# Minibinder mutations against a Psychromarinibacter CAP domain-containing protein

The target is a CAP domain-containing protein from Psychromarinibacter.

Target sequence: MHRRALLTAALAVVATPAAAQETCPRPDGGDAAAEALLDGTNALRRGRGLPALSVSGPLKRAAQRHSCHMARSGRMSHTGRGGSTVGDRATAAGYRWRFIAENVAEGYPTAEAVLDGWQGSSGHRANLLAPEARDIGIGLAEGDGRRYWTMVLGAPRG

Starting binder: MRRVRIRFRRGGRRRVLVIEAEPPEGDPELAREFEELFEAIERNPSPRNLRKFEEFLRRASDRPDFNYRYYEEDEE

This is the structural model for those sequences.
Amino acid sequence: MHRRALLTAALAVVATPAAAQETCPRPDGGDAAAEALLDGTNALRRGRGLPALSVSGPLKRAAQRHSCHMARSGRMSHTGRGGSTVGDRATAAGYRWRFIAENVAEGYPTAEAVLDGWQGSSGHRANLLAPEARDIGIGLAEGDGRRYWTMVLGAPRG
Amino acid sequence: MRRVRIRFRRGGRRRVLVIEAEPPEGDPELAREFEELFEAIERNPSPRNLRKFEEFLRRASDRPDFNYRYYEEDEE
């Protein structure tokens, strides 16, 4: 417990055995939905003169695992498996970050709906439009008929 | 948007972890706790205050109106 409290983002990785990873397949149409969310996000960023985000394999894995965790637990949260933060999860996936942010959502059926919801929330919108962000990963899972969306935005350490 | 800066060392270099968040909308008591906690950490980023902050983040993390982000800066 103390390790996570003292390991906020800067120093440590939550060691998760590979066999206990919470990955799962995306729902039907989930790849297209994730692509639509990426494209919509980059359209918003382009409209504000911000650089487009590039997909990062590590961030995509971290985001997908977190969506799977939320779908299995039935609970939307920024807190992940083992009490992990988004920074812990990105680091565990091999992403060495100097900037990390996360938007999560549950219950939206489409990329357009979730993006609209995030734009209507100042904190979520600030993450979508973060000038520091360079890379993105999107996760999408389904549990009990509900979609759980995760977007991780990051910039790599030097 | 509230910002707190936490100084630490990695590899002999001085670093700053910056945490940014907005108070959760729609719950005035939780928003007050948020503000008090950010002020306390800014004044004294002790292990106890950082633990309280992490516990608050876990409690607030289920809210659809709460978000936060991290980034690191070089201090020198």

All structures and binding changes here are computed predictions, not measurements.

## The binder's strands, loop and first helix

Q: What happens when binder Arg9, in strand 1, is mutated to Glu?

A: Predicted binding is essentially unchanged. Arg9 only grazes target Leu11 and Glu makes no steady contact, although binder Asp62 gains a salt bridge to target Arg75. The starting design remains the template, the best design so far, on which each mutant is built.

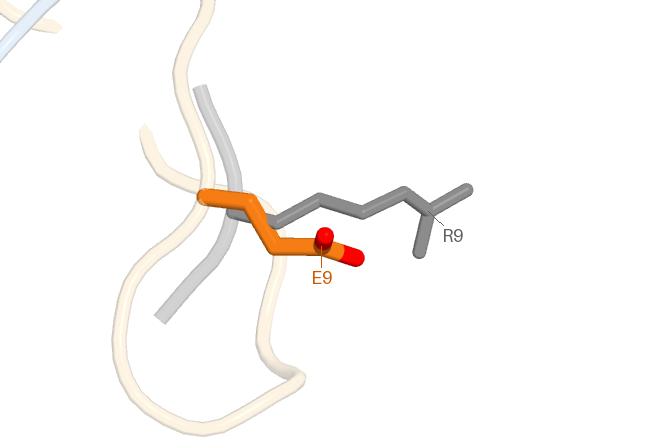
Arg9 to Glu, with no target residue close enough to draw; close-ups show old side chains in gray, new ones in orange and target residues in blue. The close-ups each come from a single predicted structure, whose polar contacts are dashed; some don't hold up in repeat predictions, and the text doesn't count them.

Q: What about binder Phe8 to Gly, in strand 1, with Arg69 to Trp, in strand 3?

A: The result is a predicted loss, and the mutant cannot be placed confidently. In the template, Phe8 rests against target Ala10 and Leu11, while Arg69 lies along target Phe99, Ala101 and Ala126 and hydrogen-bonds to Asn127. Gly removes a hydrophobic side chain and Trp replaces a flexible one with a rigid ring, so either could be responsible.

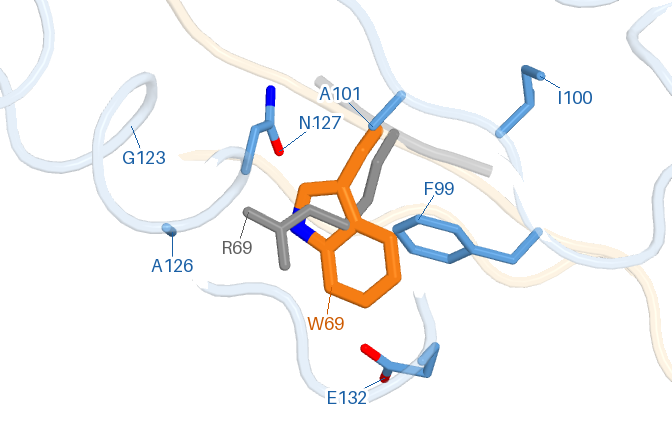
Arg69 to Trp, laid onto the template's pose, near target Phe99, Ala101, Ala126 and Asn127.

Q: How does binder Arg10 to Phe, in strand 1, fare with Phe66 to Tyr, in the loop before strand 3?

A: The calculation disfavors the pair and finds no reliable pose. Arg10 hydrogen-bonds to the backbone of target Ala10, which a Phe side chain cannot do. Phe66 binds target His78 through its backbone, which Tyr could also offer. The two effects cannot be separated.

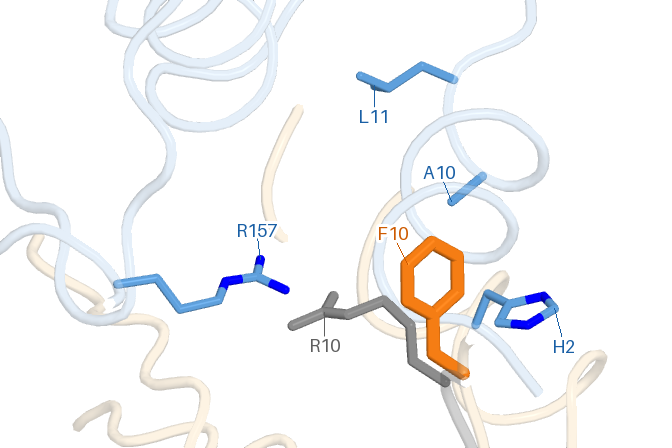
Arg10 to Phe near target Ala10, Leu11 and Arg157.

Q: Does binder Phe38 to Ala, in helix 1, matter?

A: Predicted binding hardly moves. Neither residue has a steady target contact. Elsewhere, binder Arg58 gains a hydrogen bond to the backbone of target Gly83, and binder Asn67 loses one to target Asn103.

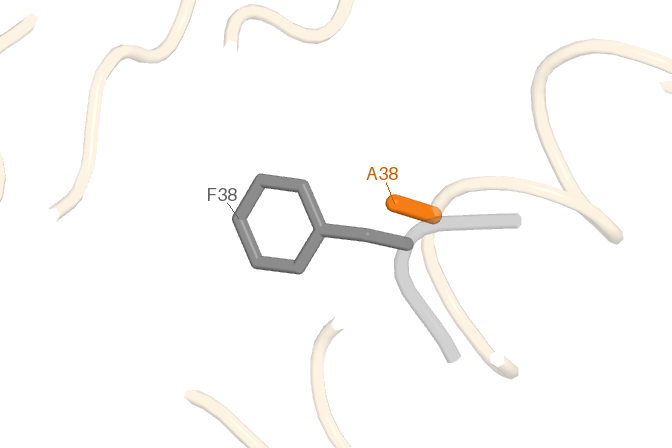
Phe38 to Ala, with no target residue close enough to draw.

## Around the target's His78 and Trp97

Q: What does binder Asn67 to Thr do in the loop?

A: It brings a large predicted gain and becomes the template. Asn hydrogen-bonds to target His78 and Asn103 and touches Gly123. Thr keeps the His78 and Gly123 contacts, trades the Asn103 bond for bonds to Asn127 and the Glu102 backbone, and also packs against His124. Its compact side chain, offering both a hydroxyl and a methyl, probably fits this polar pocket better.

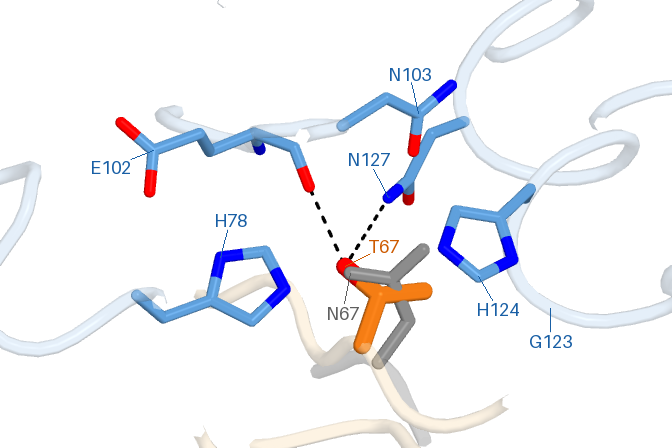
Asn67 to Thr among target His78, Glu102, Asn103, Gly123, His124 and Asn127.

Q: And binder Phe8 to Tyr with Asp62 to Ala, in helix 2?

A: This mutant is strongly disfavored, with no dependable pose. Phe8 has no steady contact in this template, whereas Asp62 forms a salt bridge with target Arg75 and a hydrogen bond with Ser77. Ala can make neither, a plausible cause, though Tyr may contribute.

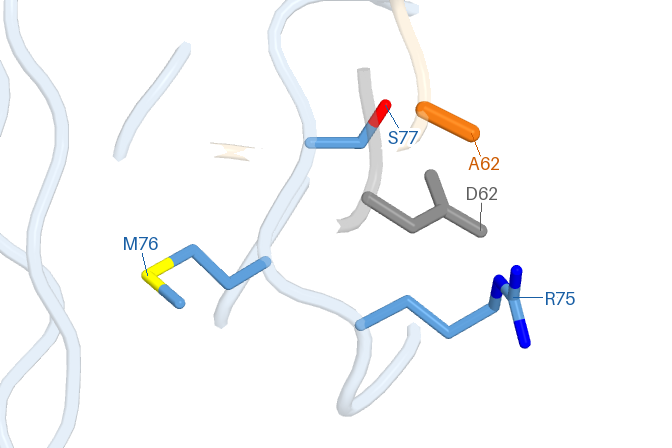
Asp62 to Ala beside target Arg75, Met76 and Ser77.

Q: What follows from binder Tyr71 to Ile with Glu72 to Gln, both in strand 3?

A: The calculation favors the pair, and both mutations enter the template. Ile packs against target Phe99, as Tyr does. Gln keeps the backbone pairing with target Arg98 and adds packing on Trp97 and a hydrogen bond to its backbone. Ile suits strands and Gln's amide can donate hydrogen bonds, so either may help.

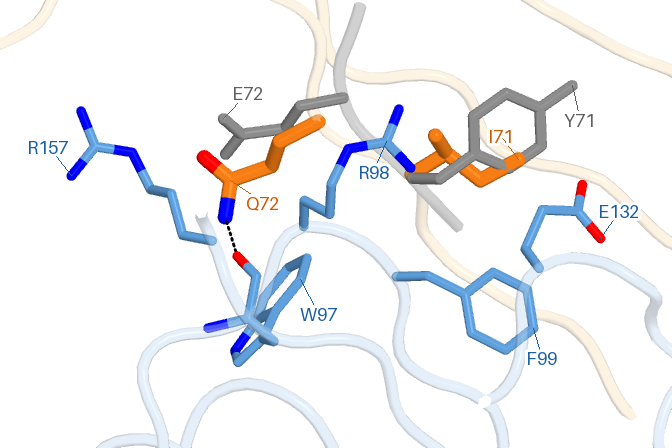
Tyr71 to Ile and Glu72 to Gln beside target Trp97, Arg98 and Phe99.

Q: How is binder Arg51 to Lys, in helix 2, received?

A: The prediction stays about level. Lys keeps the positive charge and gives up only a glancing contact with target Leu6.

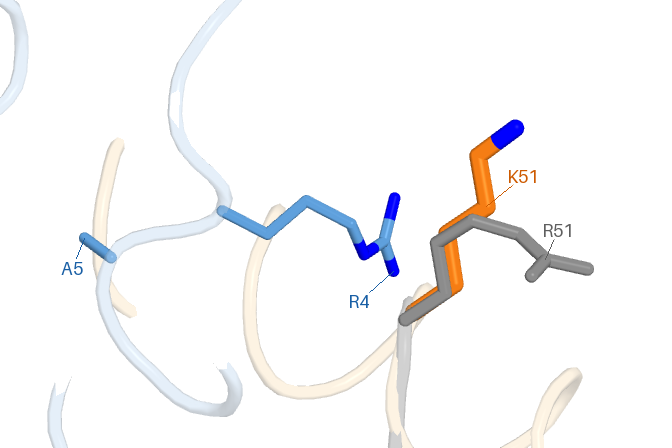
Arg51 to Lys near target Arg4 and Ala5.

Q: What if binder Arg9 to Glu is combined with Thr67 to Ile?

A: A large predicted loss follows. Position 9 has no steady contact either way. Ile67 still packs against target Gly123 and His124 but lacks the hydroxyl, and the bonds to His78, Asn127 and the Glu102 backbone disappear. Since Glu9 alone is neutral in the starting design, Ile is the likelier cause.

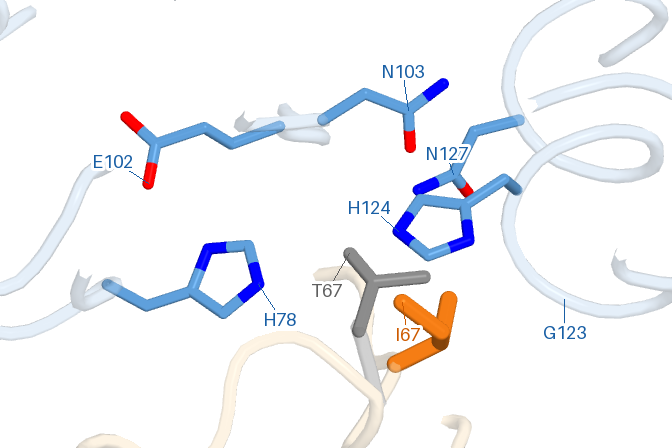
Thr67 to Ile among target His78, Glu102, Gly123, His124 and Asn127.

Q: What comes of binder Tyr70 to Met, in strand 3?

A: It gives a predicted gain and is carried into the template. Met retains the packing on target Trp97 and Ile100 and the backbone pairing with Ile100, but drops Tyr's contacts with Thr85 and Val86. Binder Phe8 also regains contact with target Leu11. A flexible hydrophobic chain may settle here more easily than a ring, though the contacts alone do not explain the gain.

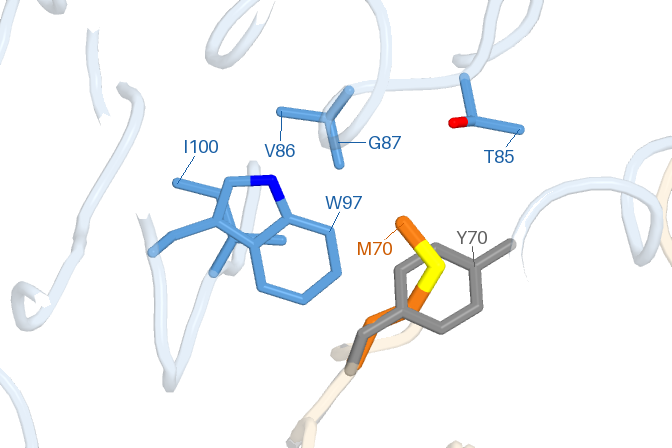
Tyr70 to Met near target Thr85, Val86, Trp97 and Ile100.

## The strands near the target's Arg157 and Leu11

Q: What is the effect of binder Arg15 to Glu, in strand 2?

A: There is no clear predicted change. The mutation removes a like charge near target Arg157, but Glu only brushes that residue and forms no salt bridge.

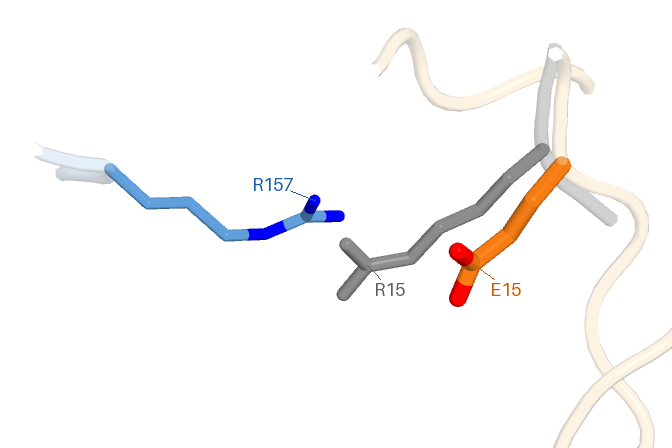
Arg15 to Glu near target Arg157.

Q: How does binder Gln72 to Arg compare?

A: The calculation rates it about equal to the template. Arg preserves the contacts with target Trp97 and Arg98 and reaches Leu11, but brings positive charge near Arg157. These effects may cancel.

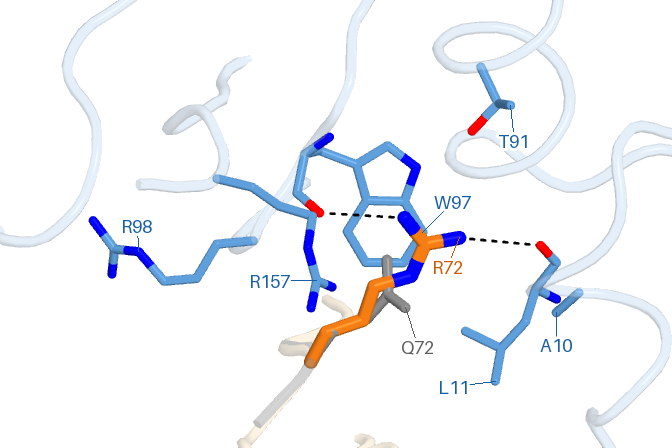
Gln72 to Arg near target Leu11, Trp97, Arg98 and Arg157.

Q: What about binder Arg9 to Leu?

A: Predicted binding holds steady. Neither side chain engages the target, and the loss of binder Phe8's contact with target Leu11 carries no evident cost.

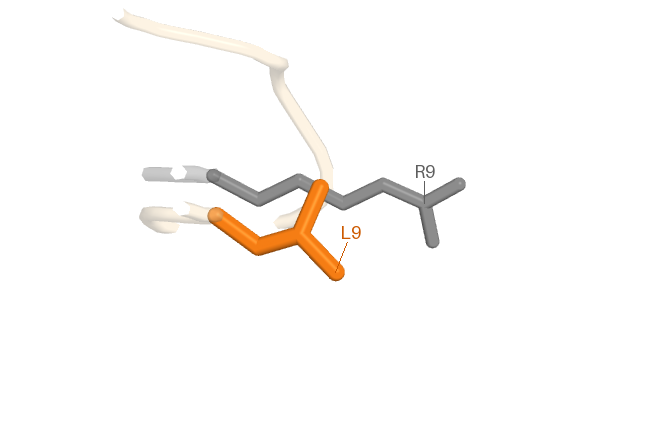
Arg9 to Leu, with no target residue close enough to draw.

## The loops, helix 2 and the target's N-terminal end

Q: What happens with binder Thr67 to Leu?

A: The calculation strongly disfavors it. Leu packs against target His78, Gly123 and His124 but makes none of Thr's hydrogen bonds. The pose shifts, and binder Glu22 leaves target Ser122 and Gly123. As with Ile, a larger nonpolar side chain seems a poor substitute for the hydroxyl.

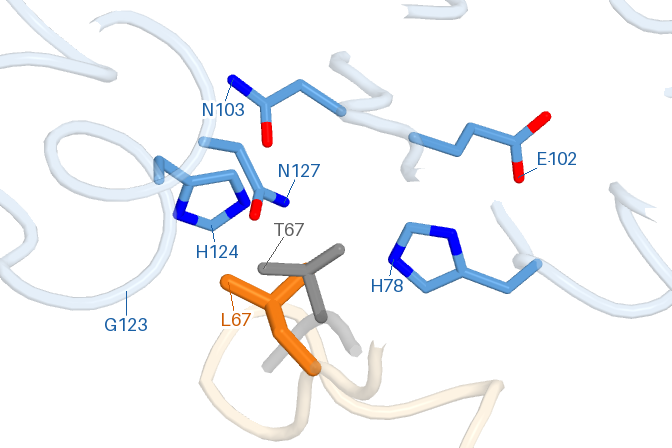
Thr67 to Leu among target His78, Glu102, Gly123, His124 and Asn127.

Q: How does binder Glu25 to His, in a loop, fare with Asp62 to Asn?

A: The pair is neutral in the calculation. His25 loses the hydrogen bond to target Ser122. Asn62 loses the salt bridge to target Arg75 but still bonds to Ser77. Alongside the Ala62 mutant, this suggests that hydrogen bonding matters more than charge at position 62, though both mutants carry a second change.

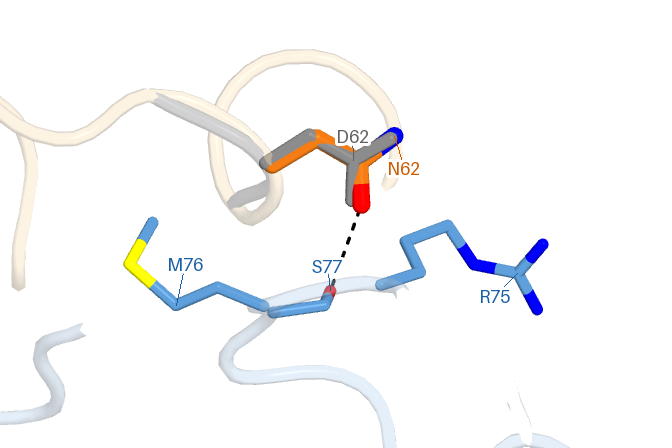
Asp62 to Asn beside target Arg75, Met76 and Ser77.

Q: And binder Ile19 to Leu, in strand 2, with Ser61 to Leu, in helix 2?

A: The predicted loss is large. Position 19 gives up only a faint contact with target Leu7. Leu61 keeps Ser's backbone bonds to target Ser77 and His78 and its packing on His78, but binder Thr67 loses its bond to His78. The bulkier Leu61 may disturb that pocket, although it is not tested alone.

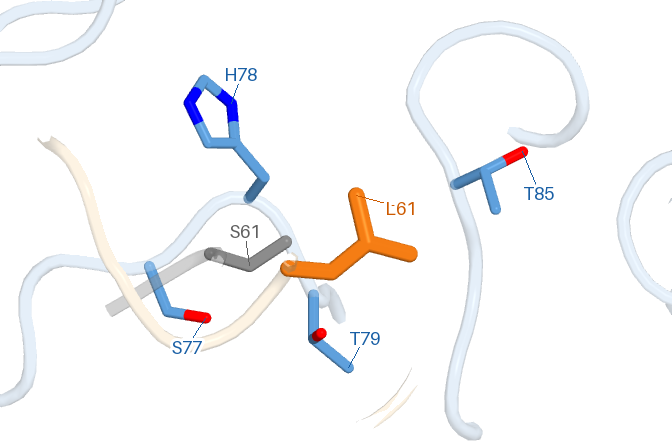
Ser61 to Leu near target Ser77, His78, Thr79 and Thr85.

Q: What does binder Ile19 to Val do?

A: It makes little predicted difference. The faint contact with target Leu7 again goes, and so does binder Arg69's hydrogen bond to target Asn127. This tolerance hints that Leu61 is the problem in the previous mutant.

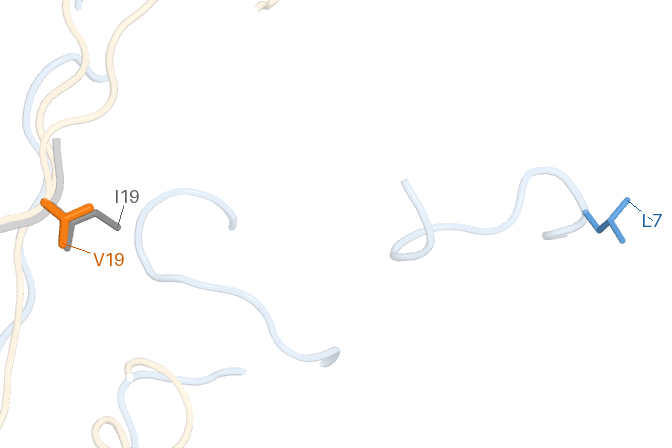
Ile19 to Val near target Leu7.

Q: What about binder Phe8 to Met with Glu22 to His, in a loop?

A: The mutant and template come out about even. Met8 gives up packing on target Leu11 and merely skims Leu7, while His22 lies against target Ser122 and Gly123 as Glu does.

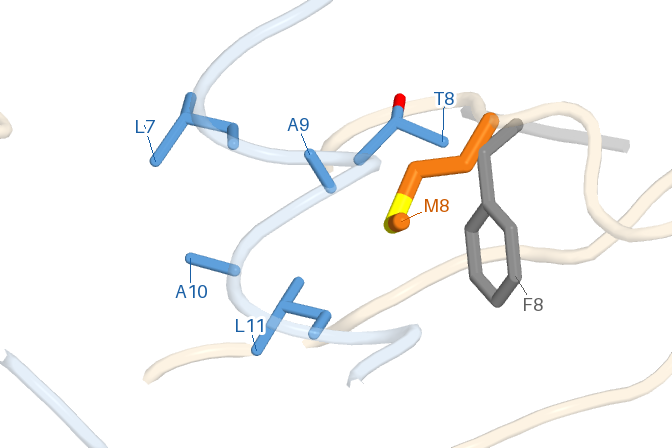
Phe8 to Met near target Leu7, Ala10 and Leu11.

## The interface as a whole

The best design carries Asn67 to Thr, Tyr70 to Met, Tyr71 to Ile and Glu72 to Gln. It shows a large predicted gain over the start, and its interface is modelled with confidence.

Final binder: MRRVRIRFRRGGRRRVLVIEAEPPEGDPELAREFEELFEAIERNPSPRNLRKFEEFLRRASDRPDFTYRMIQEDEE

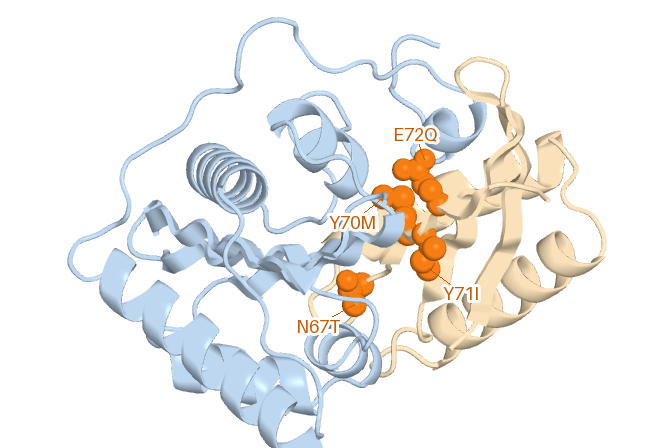
The final complex, with the target pale blue, the binder pale orange and side chains that differ from the start as orange spheres.

Above all, the predictions favor a small, hydrogen-bonding Thr at binder position 67, reaching target His78, Asn127 and the Glu102 backbone. They also favor a strand paired with target Arg98 and Ile100, carrying hydrophobic Met70 against target Trp97 and Ile100, Ile71 against Phe99, and a long polar Gln or Arg at 72. On weaker evidence from double mutants, they favor keeping binder Arg69, a small Ser61, and Asp or Asn at 62 facing target Ser77.

Binder positions 9, 15, 38 and 51 tolerate the changes tried. What the calculation suggests avoiding is a large nonpolar side chain at 67 and, less certainly, bulk at 61 or the loss of hydrogen bonding at 62.